# A nanobody against a Eubacteriales helix-turn-helix protein

## The starting interface

The starting design is a nanobody that sits with all three CDR loops and part of its framework against a helix-turn-helix domain-containing protein from Eubacteriales. The target sequence may be just one domain of that protein.

Target: MYYDAIETGRRIQKLRKGKGLTQEQLASLLKVTDRHIRSVESGERNASIDLLVSLSDIFNVSLDYLILGKQTRKQMKEEIHAMLENLSAMVERL

Starting design: QVQLVETGGGLVQPGGSLRLSCTASGFTFSSYSMTWYRQAPGKQRELVAVIIKRTGTGNYTDSVRGRFTISRDNTKNMVYLQMNSLKPEDTAVYYCNVGGLDSWGQGTQVTVSS

This is the structural model for those sequences.
Amino acid sequence: MYYDAIETGRRIQKLRKGKGLTQEQLASLLKVTDRHIRSVESGERNASIDLLVSLSDIFNVSLDYLILGKQTRKQMKEEIHAMLENLSAMVERL
Amino acid sequence: QVQLVETGGGLVQPGGSLRLSCTASGFTFSSYSMTWYRQAPGKQRELVAVIIKRTGTGNYTDSVRGRFTISRDNTKNMVYLQMNSLKPEDTAVYYCNVGGLDSWGQGTQVTVSS
């Protein structure tokens, strides 16, 4: 098992966009440059441990999610419920 | 159901101070980092400060660092934003938010004008 900088970067970008933050705004909060955030989100650079811990705290997500993409049982249940609601809505339209 | 209610906004002169409060309910408050955002007319909502779970460590954007202080009281499910040395560019509607949950209050208006 290895660190996948591209996938971790994509998860960071998803969290940032989900909160409506620009790369500059997130960089300002974390005291890094927007170029650094861009490089981490693209996978050109590995996120440091300090950056990952800060992101985990800011977004209320686990390090296991950021690093490995592992979701908690609670998060997985929420996603499954959302999928079921969407499917039910589609069925009702038939 | 997550509920967030902001209070404490008002009109203040430049250089003045205000203290915003946010009452939170519907989730385990101590398990979440809490965030203040603001939105000025015609601008995108921007992050102002984050207070880390239970330990109370505050993090700030450059525009407010040194002037604003975020704090929390886990026994009262309250988050606070102490705003000092206020400037006209701090004029905005201020919202508290719980990171990781998609829930927003109505916000509280802060106006800094002479």

Every structure and binding outcome here is predicted, not measured. Numbering is sequential along each chain rather than by an antibody scheme, and edits always refer to the binder.

In CDR1, Tyr32 rests against target Asn60, while Ser33 hydrogen-bonds to that residue and to the backbone of target Asp57. In CDR2, Val50 meets target Leu29 and Ile58, and Ile52 leans on Asp57. CDR3 hydrogen-bonds to target Lys19 through Asn97 and the Leu101 backbone, and to Asn60 through the Gly99 backbone.

In the framework, Leu47 covers target Leu21 and Leu29. Binder Asp62 and Arg65 hydrogen-bond to target Ser28, with Arg65 close to the like-charged target Lys31. Each variant is compared with the working design, the best so far, which is initially this one.

## The loops facing target Lys19 and Asn60

Computationally, the variant carrying S33M and N97Y binds less well than the working design. The prediction cannot place it reliably, so its new contacts are unknown. Both edits put bulk where a small polar side chain made a hydrogen bond, to target Asp57 and Lys19 respectively, and either could be responsible.

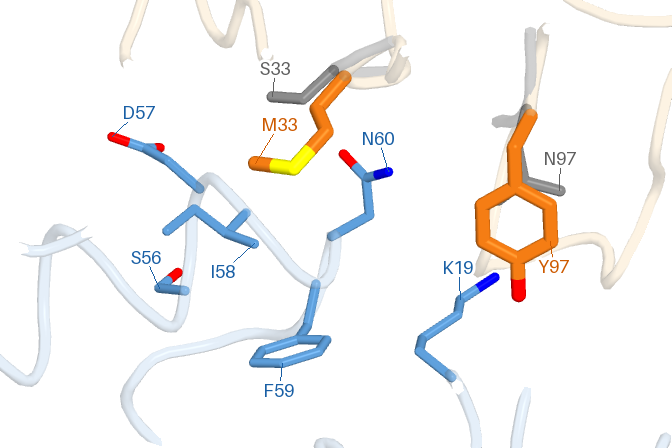
S33M and N97Y near target Lys19, Asp57 and Asn60, with old side chains gray, new ones orange and target residues blue. Only one of the repeated predictions is pictured each time, with dashes for its possible hydrogen bonds; the description keeps to bonds found in a majority of the models.

With K53Y and G100Y introduced, predicted affinity falls, and no dependable pose emerges. Binder Lys53 only grazed target Asn60, and Gly100 only grazed Lys19, Phe59 and Asn60. Losing such faint contacts hardly explains the result, though one of the new rings may fit poorly.

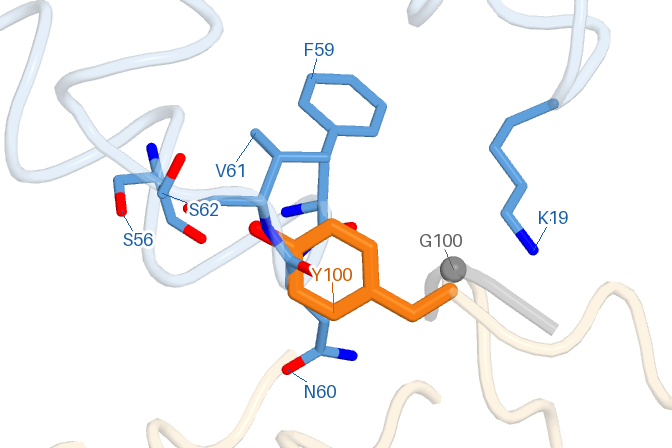
G100Y near target Lys19, Phe59 and Asn60.

What Y32Q, I52V and G99P produce is weaker predicted binding, with the binder's placement uncertain. The first two shrink side chains that lay against target Asn60 and Asp57. Proline restricts a backbone that hydrogen-bonded to Asn60 and removes its amide hydrogen, which makes it a plausible but unproven cause.

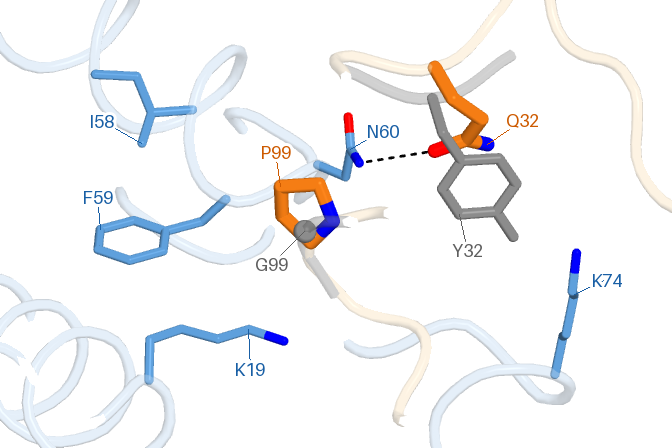
G99P and Y32Q near target Phe59 and Asn60.

In the model, the variant with K53S, G100F and D102N binds comparably to the working design and is not adopted. Binder Ser53 and Asn102 have no lasting hold on the target, Phe100 merely brushes target Lys19, and Gly99 loses its bond to Asn60. A ring can evidently fit at position 100, though here it finds little to grip.

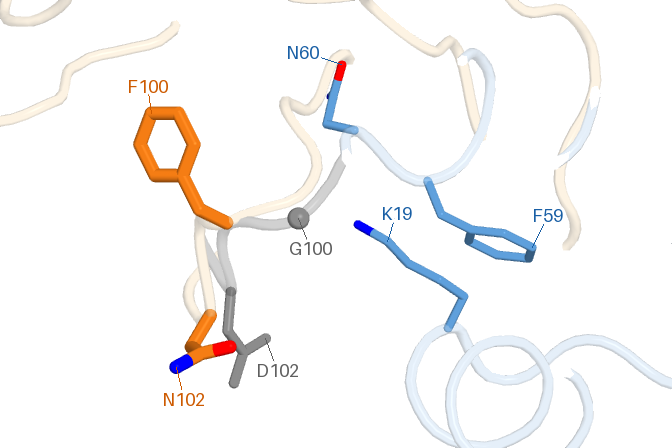
G100F and D102N near target Lys19, Phe59 and Asn60.

Once Y32D, S33I and L101I are introduced, expected affinity drops and the pose is unresolved. Binder Asp32 replaces the ring beside target Asn60 with a charge, and Ile33 lacks the hydroxyl that can reach the Asp57 backbone. Leu101 bonded to target Lys19 through its backbone, which isoleucine could in principle still do.

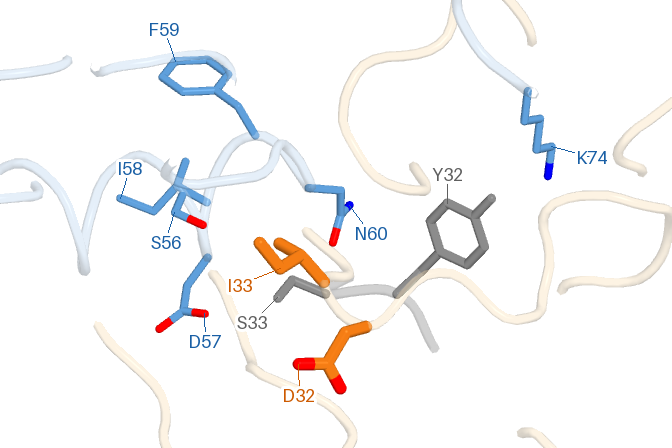
S33I and Y32D near target Asp57 and Asn60.

## The surface over target Leu29 and Ile58

S33Y, V50I and N97Y together yield weaker predicted binding, without a trustworthy pose. Isoleucine is a modest enlargement of binder Val50 against the hydrophobic target Leu29 and Ile58. The tyrosines are more drastic: although they can hydrogen-bond, their hydroxyls lie too far out to mimic serine or asparagine readily.

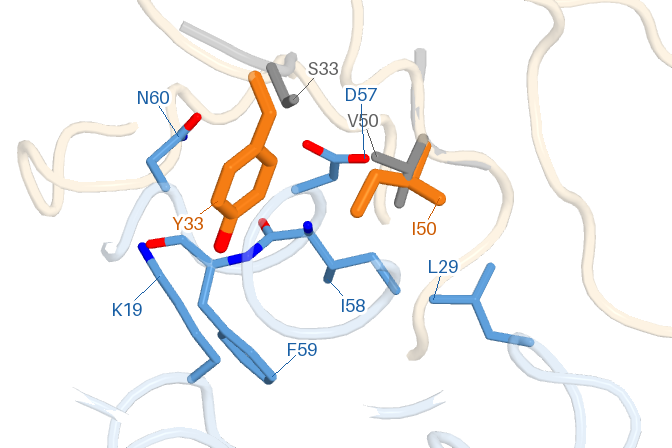
S33Y and V50I near target Leu29, Asp57 and Ile58.

The variant carrying S33F, V50Y and N59R is computed to bind less well than the working design, and cannot be positioned with confidence. All three side chains grow, including at binder Asn59, which only skimmed target Leu29. Every enlargement of Ser33 so far accompanies a loss, suggesting limited room there, although none is tested alone.

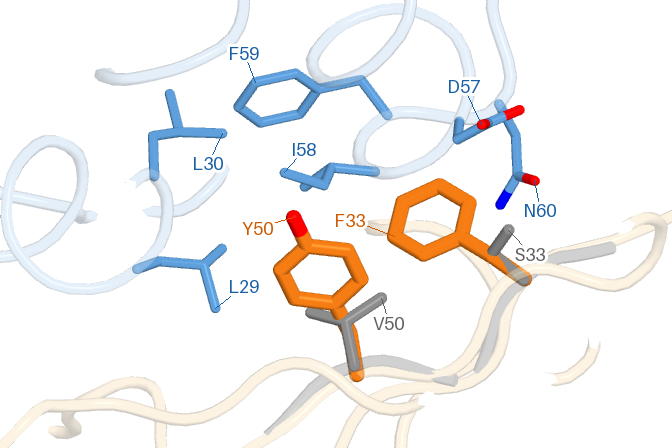
S33F and V50Y near target Leu29, Asp57 and Ile58.

## Binder positions 32 and 52

With Y32S, I52H and K53S in place, modelled affinity falls and no clear pose results. K53S was tolerated earlier, so suspicion rests on the other edits. Binder Ser32 may be too short to reach target Asn60, or the His52 ring may sit awkwardly against Asp57.

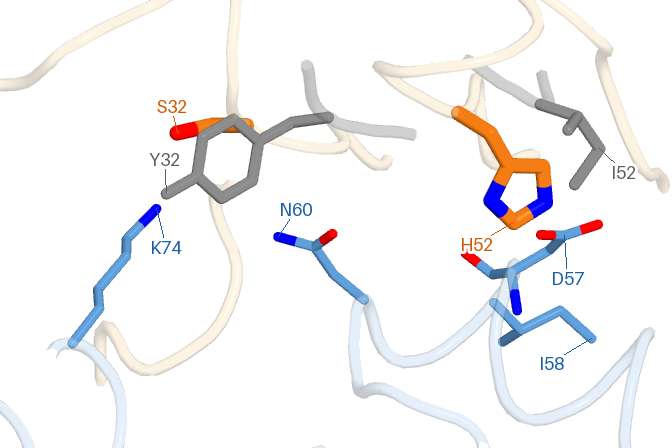
I52H and Y32S near target Asp57 and Asn60.

What Y32K, I52T and G100Q produce is essentially unaltered predicted binding, so the working design stays. Binder Lys32 still lies against target Asn60, Thr52 still meets Asp57, and Gln100 lightly touches Phe59. The CDR3 hydrogen bonds to target Lys19 and Asn60 disappear, which suggests that they are dispensable, as is the ring at position 32.

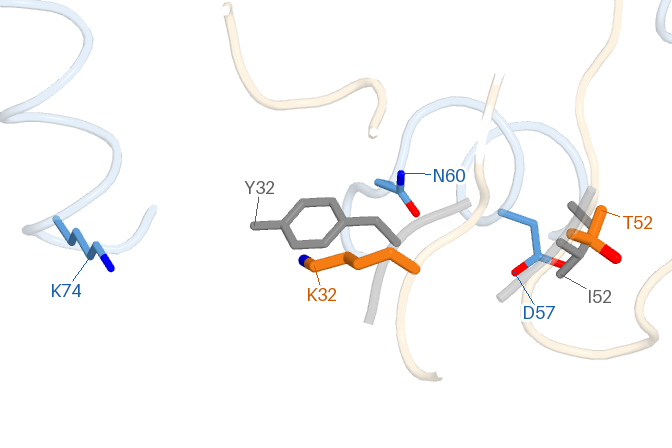
Y32K and I52T near target Asp57 and Asn60.

Computationally, the variant with Y32Q and I52G binds better than the working design and takes its place. Binder Gln32 hydrogen-bonds to target Asn60, where tyrosine only rested, while Gly52 nearly gives up contact with Asp57. Binder Lys53 gains a bond to the target Val61 backbone, Arg54 bonds to target Ser56, and Ser33 presses against Asn60. The hydrogen bonds to target Lys19 are lost, as is Val50's contact with Leu29.

Removing the branched side chain may let CDR2 settle closer, though neither edit is isolated. Y32Q also appeared in a losing variant, so its company matters.

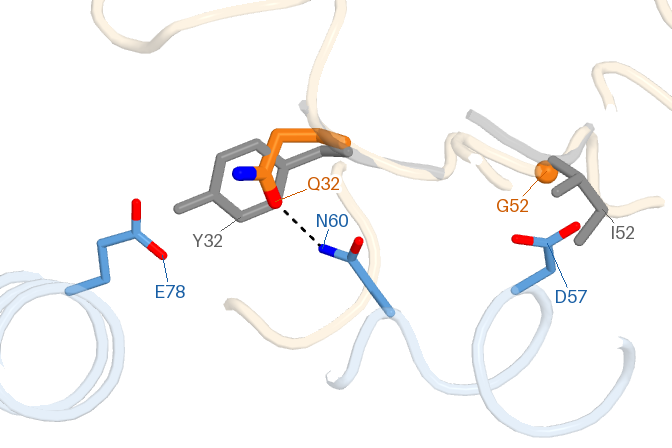
Y32Q and I52G near target Asp57 and Asn60.

## The loops along target Asp57 to Asn60

With K53G, G100F and L101S introduced, predicted affinity rises, and this becomes the working design. The pose shifts. Binder Gly53 exchanges lysine's bonds to target Asn60 and Val61 for a backbone hydrogen bond to Asp57. Phe100 now nestles against target Lys19, Leu21 and Phe59, whose nonpolar surfaces, including lysine's stem, suit an aromatic ring.

Binder Ser101 stays clear of the target, where leucine had grazed Glu78. Ser33 trades its contacts with target Asp57 and Asn60 for Ile58, and Val50 regains Leu29. Since G100F was part of a neutral variant earlier, its fit probably depends on the new pose.

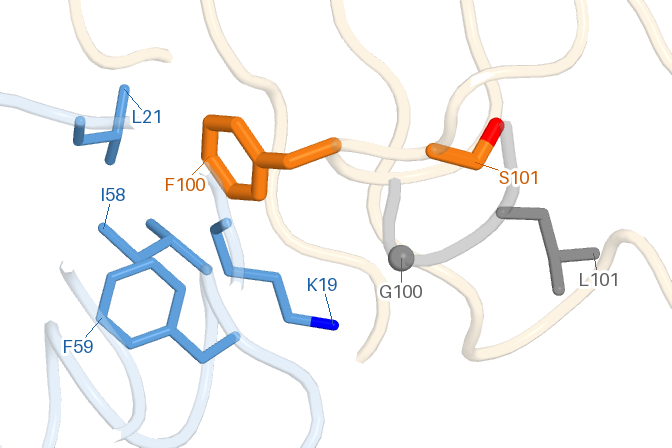
G100F and L101S near target Lys19, Leu21 and Phe59.

F29V, S31L and T55N bring tighter predicted binding, and all three are carried forward. Binder position 29 has no persistent target contact before or after. Leu31 makes a backbone hydrogen bond to target Asn60, which serine only brushed. Asn55 keeps threonine's backbone bond and close contact with target Asp57 but loses its side-chain bond.

Elsewhere, binder Ser33 recovers its bond to the Asp57 backbone, Gly53 pairs backbone to backbone with Asp57, and Arg54 closes against it. Gln32 loses its bond to target Asn60, and Arg54 its bond to Ser56. The gain may come from better loop seating, since the new side chains explain little themselves.

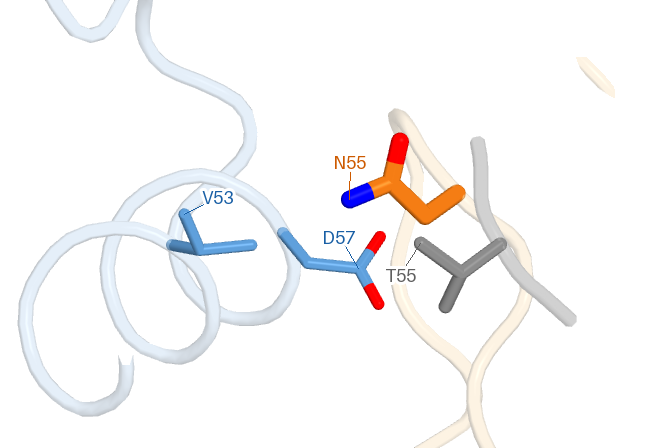
T55N near target Val53 and Asp57.

## CDR2 around target Asp57

In the model, the variant carrying L31T, G53R and R54Y binds far less well than the working design. Binder Arg54 had stretched across target Ser56, Asp57, Asn60, Val61 and Ser62, whereas Tyr54 retains only a backbone bond to Asp57. Arg53 reaches several of those residues but loses glycine's pairing with the Asp57 backbone.

Binder Thr31 only skims target Asn60, and Ser33 and Asn55 let go of Asp57. Having arginine one position earlier apparently cannot make up for these losses.

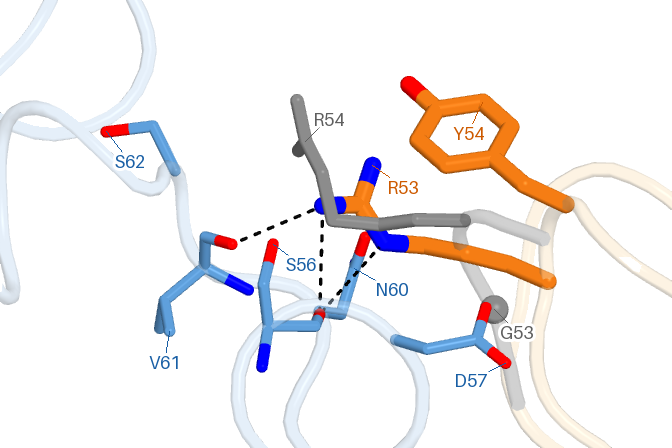
R54Y and G53R near target Ser56, Asp57, Asn60, Val61 and Ser62.

With G52N, R54D and N59T introduced, expected affinity falls sharply and the complex has no reliable pose. Binder Asp54 replaces the far-reaching arginine with a short side chain likely to repel target Asp57. Asn52 adds bulk beside that residue, and Thr59 alters a contact with target Ile58.

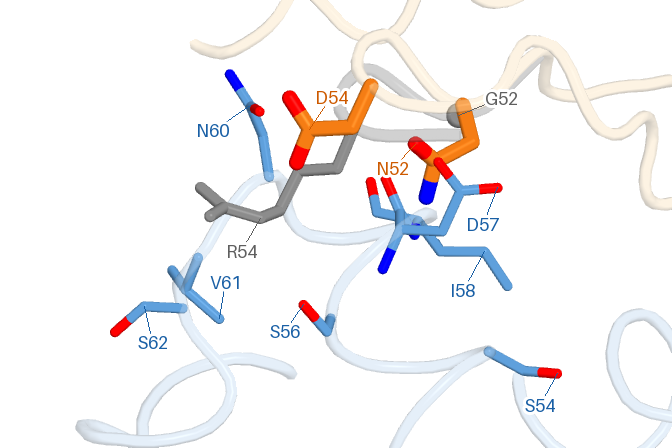
R54D and G52N near target Ser56, Asp57 and Asn60.

What V50I, G52Q and G53L produce is much weaker predicted binding, and the binder's position is again uncertain. Binder Arg54 is retained, so it is not sufficient by itself. Replacing both glycines may prevent the loop's close approach to target Asp57, though Ile50 beside target Leu29 could contribute.

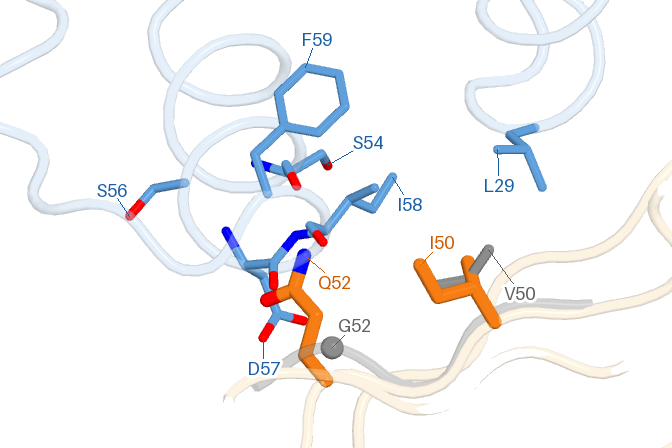
V50I and G52Q near target Leu29, Asp57 and Ile58.

The variant with L31V, S33G and G53P is computed to bind far worse than the working design. Binder Val31 loses the backbone bond to target Asn60, and Gly33 loses serine's bonds to the Asp57 and Ile58 backbones. Pro53 touches target Asp57 and Asn60 but, lacking an amide hydrogen, cannot donate a bond as glycine can. Binder Arg54 gains a bond to target Ser56 yet lies less closely along Asn60, Val61 and Ser62.

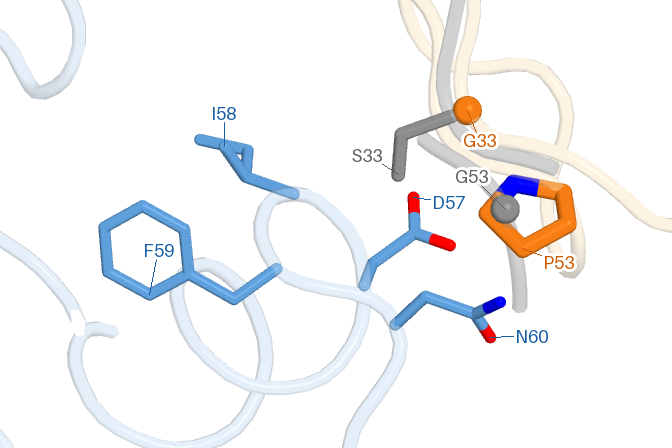
G53P and S33G near target Asp57, Ile58 and Asn60.

Once G53L, R54K and T57S are introduced, predicted affinity drops steeply. Binder Leu53 keeps a bond to target Asp57 but loses the backbone pairing. Lys54 hardly reaches Asp57, and binder Ser57 loses threonine's hydrogen bonds to it. Leu31, Ser33 and Asn55 lose contacts too. Conserving a charge or a hydroxyl does not preserve the network here, although leucine may be what disturbs it.

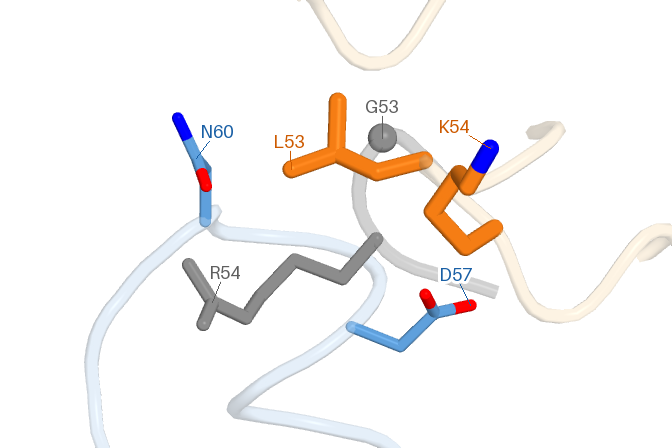
R54K and G53L near target Asp57 and Asn60.

## What the target wants from a binder

The best design overall carries F29V, S31L, Y32Q, I52G, K53G, T55N, G100F and L101S. It is predicted to bind far better than the start, with a moderately confident interface.

Final design: QVQLVETGGGLVQPGGSLRLSCTASGFTVSLQSMTWYRQAPGKQRELVAVIGGRNGTGNYTDSVRGRFTISRDNTKNMVYLQMNSLKPEDTAVYYCNVGFSDSWGQGTQVTVSS

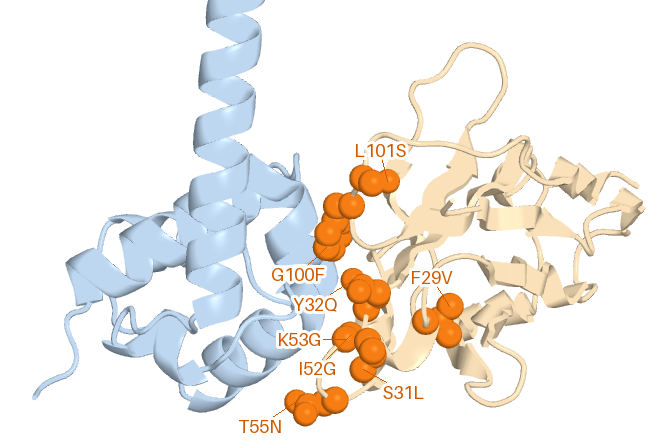
The whole final complex, with the target pale blue, the binder pale orange and side chains that differ from the start as orange spheres.

The predictions favor a CDR2 that wraps target Asp57 in backbone hydrogen bonds from binder positions 53 through 57. That arrangement goes with glycines at 52 and 53, an arginine at 54 reaching toward target Val61 and Ser62, and a threonine at 57. In CDR1, they favor a small hydroxyl side chain at 33 for the target Asp57 and Ile58 backbones, and a backbone at 31 that reaches target Asn60.

Nonpolar contacts complete the modelled interface. Binder Phe100 covers target Lys19, Leu21, Ile58 and Phe59, while Leu47 and Val50 meet target Leu29. Binder Asn59 rests on Ile58, and the framework keeps its bonds to target Ser28.

The predictions disfavor replacing binder Ser33 or Arg54, enlarging Val50, and putting bulk or proline in place of the CDR2 glycines. Because every variant combines edits, these preferences are inferred from patterns rather than established residue by residue.